# Reading the interface of a minibinder against an ArsR-type protein

The binder covered a mostly helical surface of its target, an HTH arsR-type domain-containing protein from unclassified Halobacteriales (the sequence may be a single domain of it). That surface offered leucines, valines, alanines and prolines to pack against, along with some exposed backbone. Every verdict on binding here is a prediction from a modelled interface, so structures and outcomes alike were computed, not measured.

Target sequence: MRTVEYAGDRYLLLKRSTDASLVRDPETGDTRHLPTEELSATGDPPLSVAAGRVPEPARRLVSAVDSPTALGLLVELDERGPLAVRTVLGDTELCESDLHGLVGDLRVAGLVAETDVAGERGYRLTDTGRVGLRTLTG

Starting binder: MSEDEEIDEEFEEFASIKGYFQLGLWLLVILREFGGSSELMQRARRLFDQFTENGANNPRIREELRELFRDVVRELEEREENQ

This is the structural model for those sequences.
């Protein structure tokens, strides 16, 4: 049962309809119809509450990863270990500037770090990135 | 149904801010954290595989995401009522 606000007072939302919604006064138990467009939610949506309970590494990961390509890179780094930039470019359809931007976001989020791979610049998954990824993939 | 319309509005708002791909990631980690039903978990994993292969711009994939979103929200609401 969702709580709504109307004119500064709180009510229990019983049935939401297009023009008028049925609510109950929690103090008296009386029901009434109120104009739906003037109601506003007074509690956090259930999904927002649940999202707040997700462990921080996973929250950081899902906030920083906005494409299947970025997620695929994290999976590859978890499975294959550190990869040279040249290897990542050869394995993806990204140009160098797009890869730099994508990895930059992951680095700012603390999920990926630069490392040396056989004398070449490369990337590795951080401990934070691994924990976040394992929360997602299980 | 007014509840379905409210959930659909929440879906569209979330998707407009985060995008369909990130919304899918959020649903998956939430289900894993809350221990969603075996059925929901299987649906989420299949949808996730489709994201990685086909992207979320496919209308069929978006509709499956909306249905999953509804079912996850309903399960979360049921858990709150039982607490």
């Amino acid at each position: 049962m969702r709580t709504v606000e109307y004119a500064g007072d709180r009510y229990l939302l019983l049935k939401r309809s297009t023009d008028a919604s049925l609510v109950r006064d929690p103090e008296t138990g009386d029901t009434r119809h109120l104009p739906t467009e003037e109601l506003s939610a007074t509690g956090d949506p259930p999904l927002s509450v649940a999202a707040g309970r997700v462990p921080e590494p996973a929250r950081r990961l899902v906030s920083a990863v906005d494409s299947p390509t970025a997620l695929g890179l994290l999976v590859e780094l978890d499975e294959r270990g550190p990869l040279a930039v040249r290897t990542v470019l050869g394995d993806t359809e990204l140009c160098e500037s797009d890869l730099h931007g994508l990895v930059g976001d992951l680095r700012v989020a603390g999920l990926v770090a630069e490392t040396d791979v056989a004398g070449e610049r490369g990337y590795r998954l951080t401990d934070t990135g691994r924990v976040g990824l394992r929360t997602l993939t299980g | 149904m007014s509840e379905d319309e409210e959930i659909d509005e929440e879906f569209e708002e979330f998707a407009s801010i985060k995008g369909y791909f990130q919304l899918g990631l959020w649903l998956l980690v939430i289900l894993r954290e809350f221990g969603g039903s075996s059925e929901l978990m299987q649906r989420a994993r299949r949808l996730f595989d489709q994201f990685t292969e086909n992207g979320a711009n496919n209308p069929r994939i978006r509709e499956e995401l909306r249905e999953l979103f509804r079912d996850v929200v309903r399960e979360l609401e049921e858990r709150e009522e039982n607490q």

The 83-residue binder had four helices, with helix 2 lying across the target. A script chose the swaps, all in the binder, and each mutant was built on and compared with the running best.

## Mutant 1

The swaps were E to Y at position 6 and L to P at position 25. E6, in helix 1, had no lasting target contact, while L25, in helix 2, rested on target V62, V65 and L136.

The pair was predicted to be deleterious and was dropped. The binder could not be placed reliably, so new contacts were unknown. Proline lacks the backbone NH that a helix needs, making it the likelier culprit, though it was not tested alone.

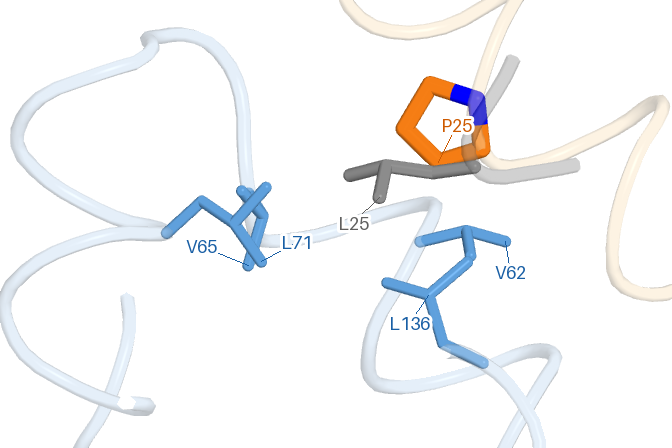
L to P at position 25 near target V62, V65, L71 and L136, with the old side chain gray, the new one orange and target residues blue. Throughout, dashed lines are the polar contacts of just the one model drawn; the text counts only contacts that most of the models share.

## Mutant 2

This mutant combined V to I at position 29, F to L at position 69 and E to A at position 77. V29, in helix 2, touched target V54, V62 and L136. From helix 4, F69 met target L47 and E77 met target P46.

It came out behind in the prediction and was discarded. With no trustworthy pose, there were no contacts to explain the loss or single out a swap.

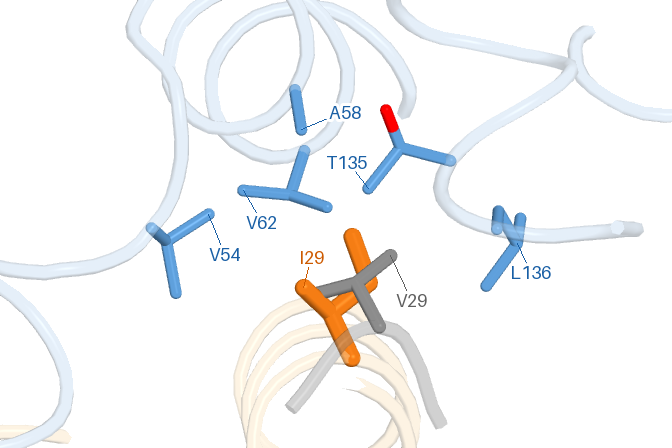
V to I at position 29, with target V54, A58, V62, T135 and L136.

## Mutant 3

Helix 2 received F to Y at position 21, W to H at position 26 and V to L at position 29. F21 lay along target D66, S67, P68 and L71, W26 covered target A51, R59 and V62, and V29 sat against target V54, V62 and L136.

The set was predicted to impair binding severely, and the starting design stayed. Again the placement was uncertain. Adding polarity to two rings while reshaping a neighbor may have disturbed too much nonpolar packing at once.

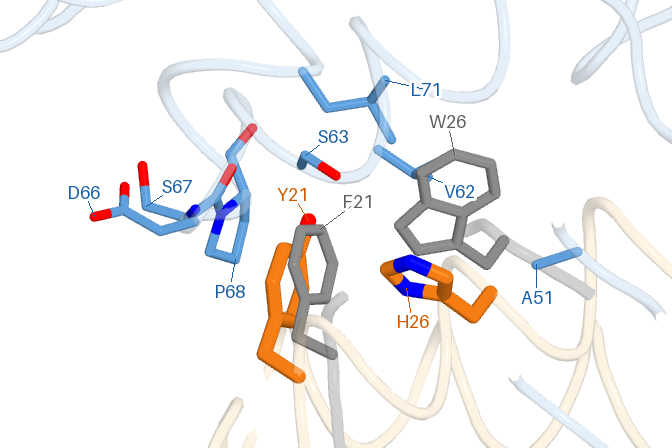
F to Y at position 21 and W to H at position 26, with target A51, V62, D66, P68 and L71.

## Mutant 4

Helix 1 took E to R at position 6 and I to E at position 17. Neither old residue touched the target consistently.

The pair was predicted to be beneficial and became the running best. R6 and E17 made no lasting target contact either, and binder E33 lost touch with target P55, so the contacts did not explain the gain. Charged side chains might simply have suited these positions outside the interface.

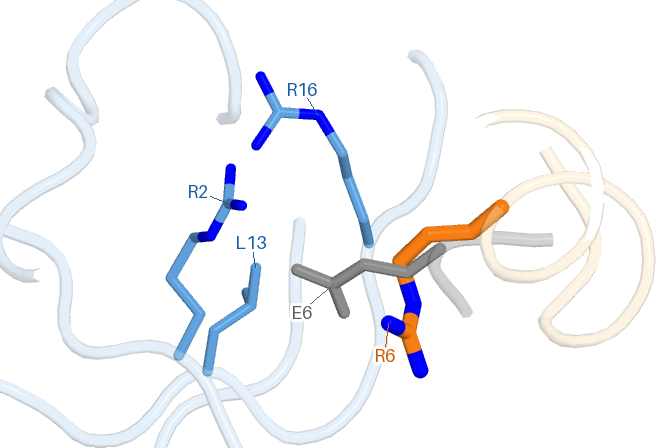
E to R at position 6, with target R2, L13 and R16.

## Mutant 5

Next came F to I at position 51, in helix 3, and E to K at position 81, in helix 4. F51 only grazed target P68, and E81 had no regular partner on the target.

The prediction was neutral, so mutant 4 remained the running best. Neither new residue engaged the target, which suggested that little depended on the ring or the charge.

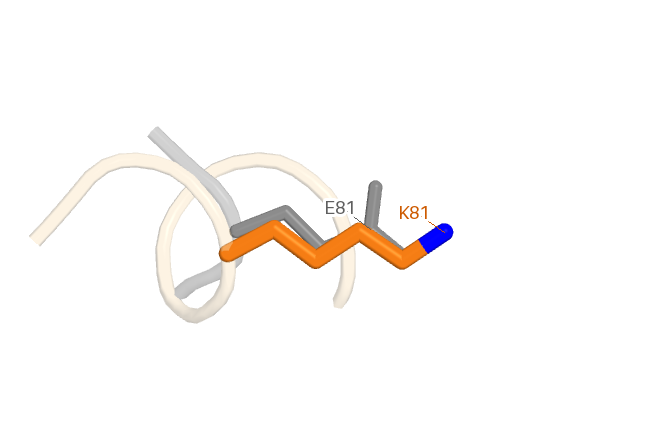
E to K at position 81, with the old binder overlaid on the new pose and no target residue close enough to draw.

## Mutant 6

Here the swaps were F to Y at position 51 and E to A at position 80. F51 brushed target P68, and E80, in helix 4, leaned on target P46.

They were predicted to be tolerated, without gain, and were not kept. Y51 still brushed P68, A80 touched target M1, and binder L27 lost target L47. These contacts were apparently minor or offset one another.

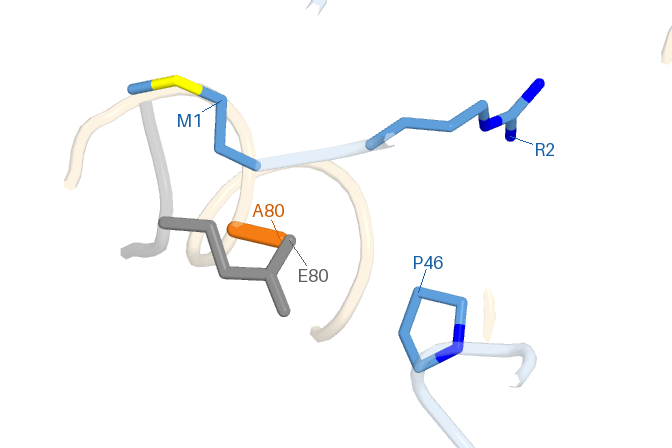
E to A at position 80, with target M1, R2 and P46.

## Mutant 7

This one carried Y to R at position 20, L to M at position 28 and F to L at position 48. In helix 2, Y20 had no steady partner and L28 touched target L136. F48 reached target L71 from helix 3.

The score was about level, leaving mutant 4 in place. R20 stayed clear of the target, M28 kept L136, and L48 let go of L71. Binder R32 gained a hydrogen bond to the backbone of target T137. The ring at 48 looked dispensable, unless another change had compensated.

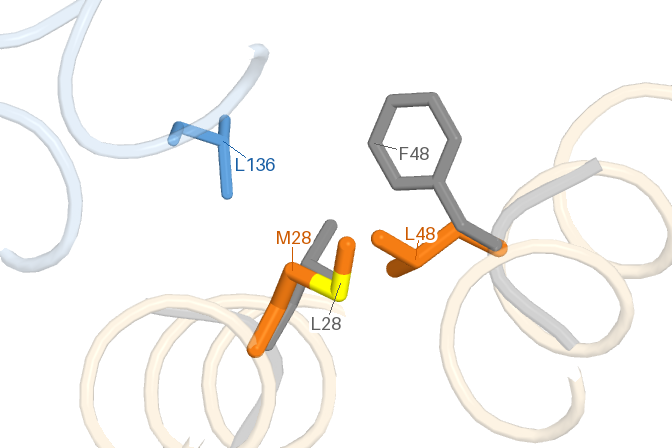
L to M at position 28 and F to L at position 48 near target L136, with the old binder overlaid on the new pose.

## Mutant 8

E to V at position 33 was paired with F to L at position 48. E33, in helix 2, lay against target V54, and F48 against target L71.

This mutant came out ahead in the prediction and took over as the running best. V33 touched both V54 and target P55, while L48 had no steady contact. Valine plausibly matched that nonpolar patch better than a carboxylate, although neither swap was isolated.

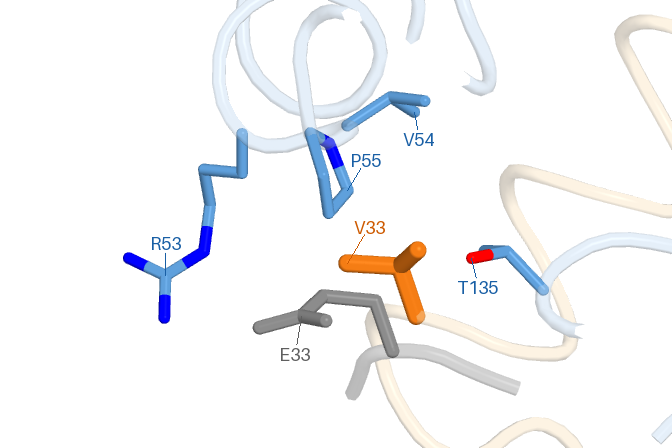
E to V at position 33, with target R53, V54, P55 and T135.

## Mutant 9

The swaps were F to Y at position 14, Q to N at position 22 and E to R at position 77. F14, in helix 1, touched target L47, and E77 touched target P46. Q22, in helix 2, hydrogen-bonded to the backbone of target V62, S63 and V65 and nestled against V65 and D66.

The trio was predicted to be highly damaging and was rejected. Y14 and R77 kept their partners, but N22 lost the S63 bond and the packing, and binder L76 lost target L47. Asparagine is one methylene shorter than glutamine, so inadequate reach was a reasonable suspect.

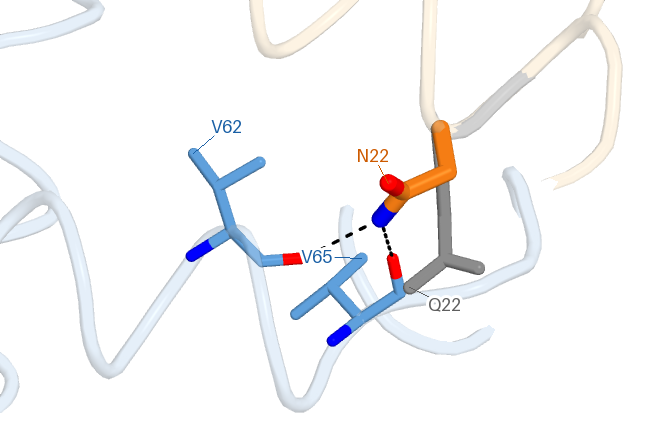
Q to N at position 22 beside target V62 and V65, with the old binder overlaid on the new pose.

## Mutant 10

L to V at position 25 came with V to D at position 73. L25 sat on target V62 and V65, while V73, in helix 4, skimmed target P46 and L47.

The result was far inferior by the score, and mutant 8 stayed. V25 touched V62 and target L136 but not V65, and D73 pressed on P46. Binder W26 gained target V54, while binder I30 lost target A50. Valine is shorter and less helix-friendly than leucine, and aspartate put a charge beside nonpolar residues. Either could have hurt.

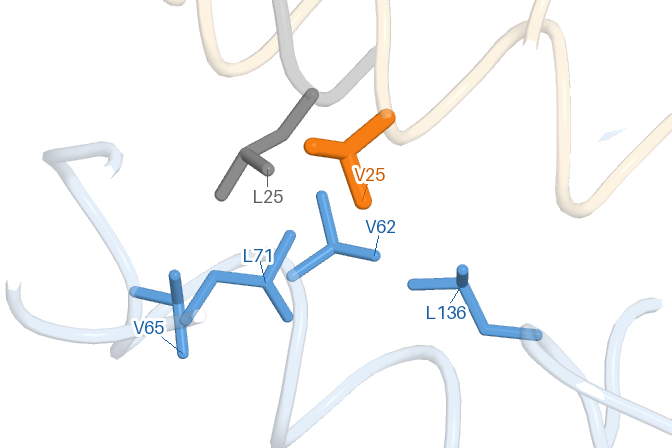
L to V at position 25, with target V62, V65, L71 and L136.

## Mutant 11

This mutant had F to M at position 51 and F to L at position 69. F51 lightly touched target P68, and F69 rested on target L47.

The pair was predicted to be neutral and was set aside. M51 lost P68, but L69 held L47, so leucine seemed adequate there. Binder R6 gained backbone hydrogen bonds to target T42 and D44 and contact with target P46. That may have offset binder L27 and L76 losing L47, and binder I30 losing target A51.

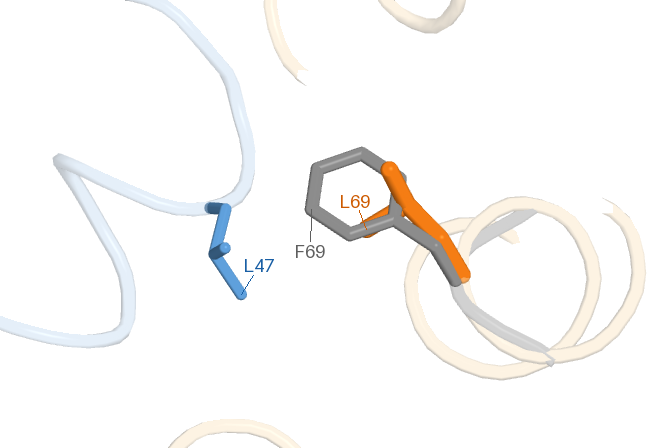
F to L at position 69 beside target L47, with the old binder overlaid on the new pose.

## Mutant 12

The swaps were I to D at position 30 and E to Q at position 80. I30, in helix 2, fitted against target L47, A50 and A51. E80 had no steady contact in the running best.

Predicted binding was badly impaired, and neither swap was kept. D30 retained only L47, Q80 touched target V49, and the pose shifted. Binder F14 slid from L47 to target P45 and P46, binder Q22 lost its bond to target V65, and binder W26 left A51. A carboxylate probably could not shed its water cheaply on so greasy a patch.

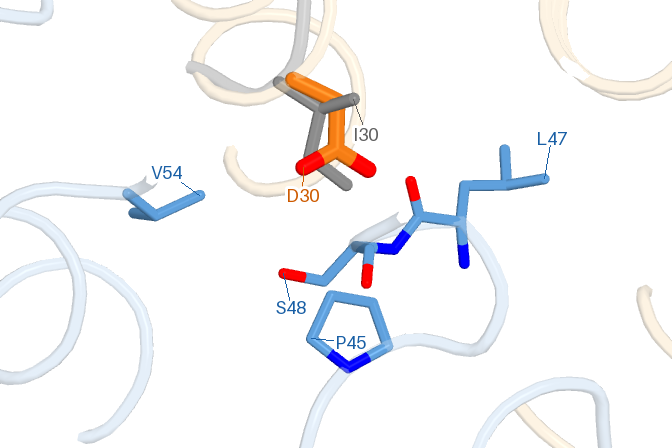
I to D at position 30 near target P45, L47, S48 and V54, with the old binder overlaid on the new pose.

## Mutant 13

I to V at position 30 was combined with F to L at position 51. I30 spanned target L47, A50 and A51, and F51 just reached target P68.

The mutant fell behind in the prediction and was dropped. V30 kept only L47, and L51 had no steady contact. Binder F14 and L27 lost L47, though binder W26 gained target V54. Since similar side chains at 51 had appeared in neutral mutants, the likelier cause was that valine was too short to reach the alanines.

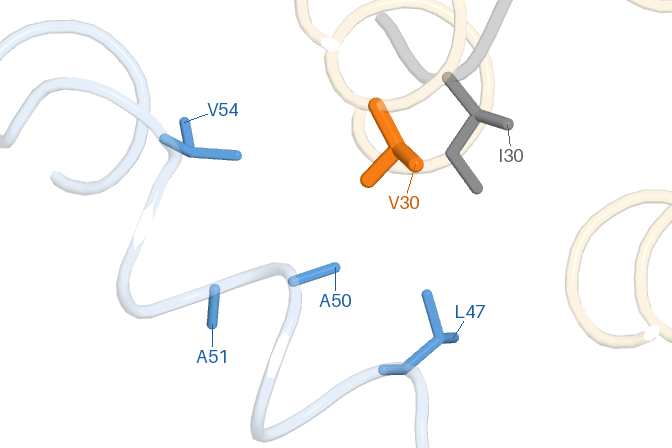
I to V at position 30, with target L47, A50, A51 and V54.

## Mutant 14

This one brought E to R at position 3, E to F at position 10 and W to L at position 26. In helix 1, E3 had no steady contact and E10 touched target P45. W26 covered target A51, R59 and V62.

The combination was predicted to be strongly deleterious, so mutant 8 held. R3 found no partner, F10 met target D44, and L26 hardly reached V62. Binder Q22 lost its bond to target V65, and binder V33 lost target V54. The lost ring may have left a gap in this setting, but the helix 1 swaps could also have contributed.

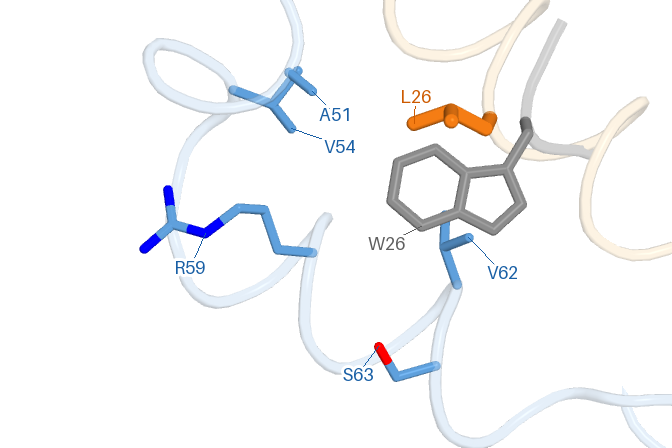
W to L at position 26, with target A51, V54, R59, V62 and S63.

## Mutant 15

The swaps were K to L at position 18, W to L at position 26 and V to I at position 29. K18, in helix 1, had no steady contact. W26 lay over target A51, R59 and V62, and V29 touched target V54, V62 and L136.

The set was predicted to be advantageous and became the running best. L18 reached V62, L26 held A51 and V62, and I29 met V54, L136 and target A58. This came despite binder L25 losing V62, binder V33 losing V54, and binder Q22 losing its bond to target V65.

L26 and I29 had each appeared in a losing mutant, so context evidently mattered. L18 and I29 may have made up for the missing tryptophan, but no swap could be credited alone.

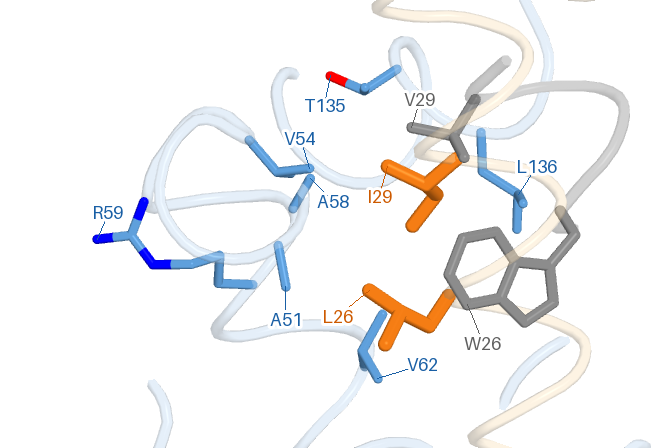
V to I at position 29 and W to L at position 26, with target A51, V54, A58, V62 and L136.

## Mutant 16

Helix 2 took G to N at position 24 and L to M at position 28. G24 had no lasting target contact, and L28 touched target L136.

The prediction barely moved, and mutant 15 stayed. N24 found no partner and M28 kept L136. Binder F21, Q22 and L48 picked up packing against target V65, V62 and L71 respectively, a reminder that extra contacts need not raise the score.

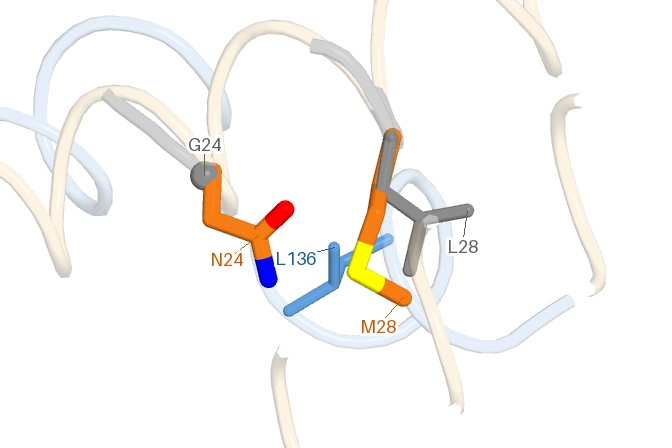
L to M at position 28 and G to N at position 24 near target L136, with the old binder overlaid on the new pose.

## Mutant 17

L to M at position 28 returned, with E to R at position 81. L28 rested on target L136, while E81 had no regular contact.

Both together were predicted to be neutral and were not carried forward. M28 again held L136, and R81 stayed free. Methionine seemed an even trade for leucine, as expected from their similar size and nonpolar character.

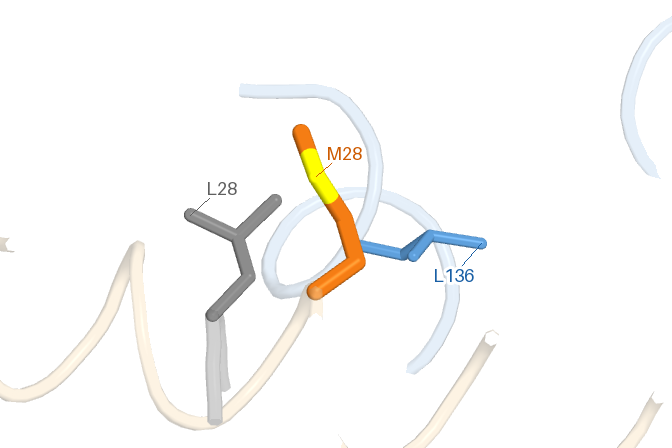
L to M at position 28, beside target L136.

## Mutant 18

R to Y at position 32 was joined by F to W at position 51. R32, in helix 2, hydrogen-bonded to the backbone of target T135 and L136 and lay against L136. F51 grazed target P68.

The pair came out far behind in the prediction and was rejected. Y32 kept the packing but neither hydrogen bond, and W51 pressed on P68. Binder L26 lost target V62, while binder Q22 gained it and binder E10 formed a salt bridge with target R2. Arginine suits the free carbonyls at a helix end, so its loss was a plausible cause, though the bulk of tryptophan could not be excluded.

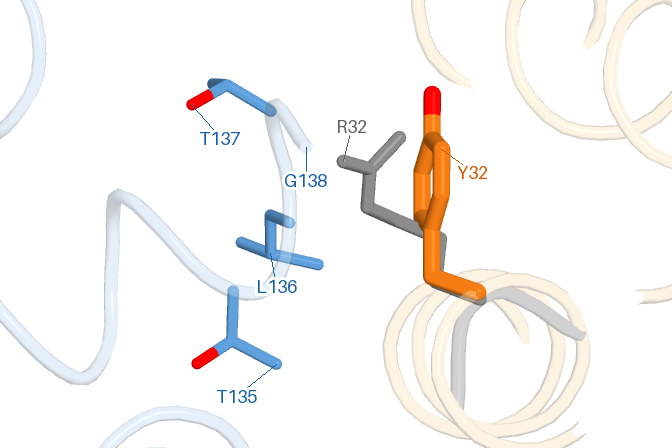
R to Y at position 32 near target T135, L136, T137 and G138, with the old binder overlaid on the new pose.

## What this target wants from a binder

The overall best was mutant 15, which had a confidently modelled interface and was far superior to the start by the score. It carried R6 and E17 from mutant 4, V33 and L48 from mutant 8, and its own L18, L26 and I29.

Final binder: MSEDERIDEEFEEFASELGYFQLGLLLLIILRVFGGSSELMQRARRLLDQFTENGANNPRIREELRELFRDVVRELEEREENQ

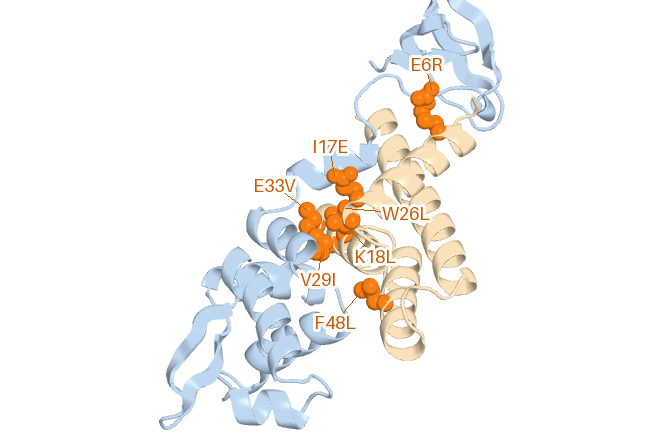
The final complex, with the target pale blue, the binder pale orange and side chains that differ from the start as orange spheres.

The predictions favored a nonpolar face centered on binder helix 2. Binder I30 covered target L47, A50 and A51, where isoleucine's full length seemed to matter, with support from binder F14, L27, F34, F69 and L76. Binder L18, L25, L26 and I29 formed an aliphatic group over the target's V54, V62, V65 and L136, and binder F21 covered target P68 and L71.

They also favored long polar side chains that could reach exposed backbone: binder Q22 for target V62 and S63, and binder R32 for target T135 and L136. Binder position 28 accepted leucine or methionine, 69 phenylalanine or leucine, and 81 either charge.

Since swaps always came in groups, the warnings are inferences. The predictions disfavored mutants with proline or valine at binder position 25, valine at 30, aspartate at 30 or 73, a shortened amide at 22, or tyrosine in place of arginine at 32. They favored giving up binder W26 only in the mutant that also added nonpolar side-chain surface at 18 and 29.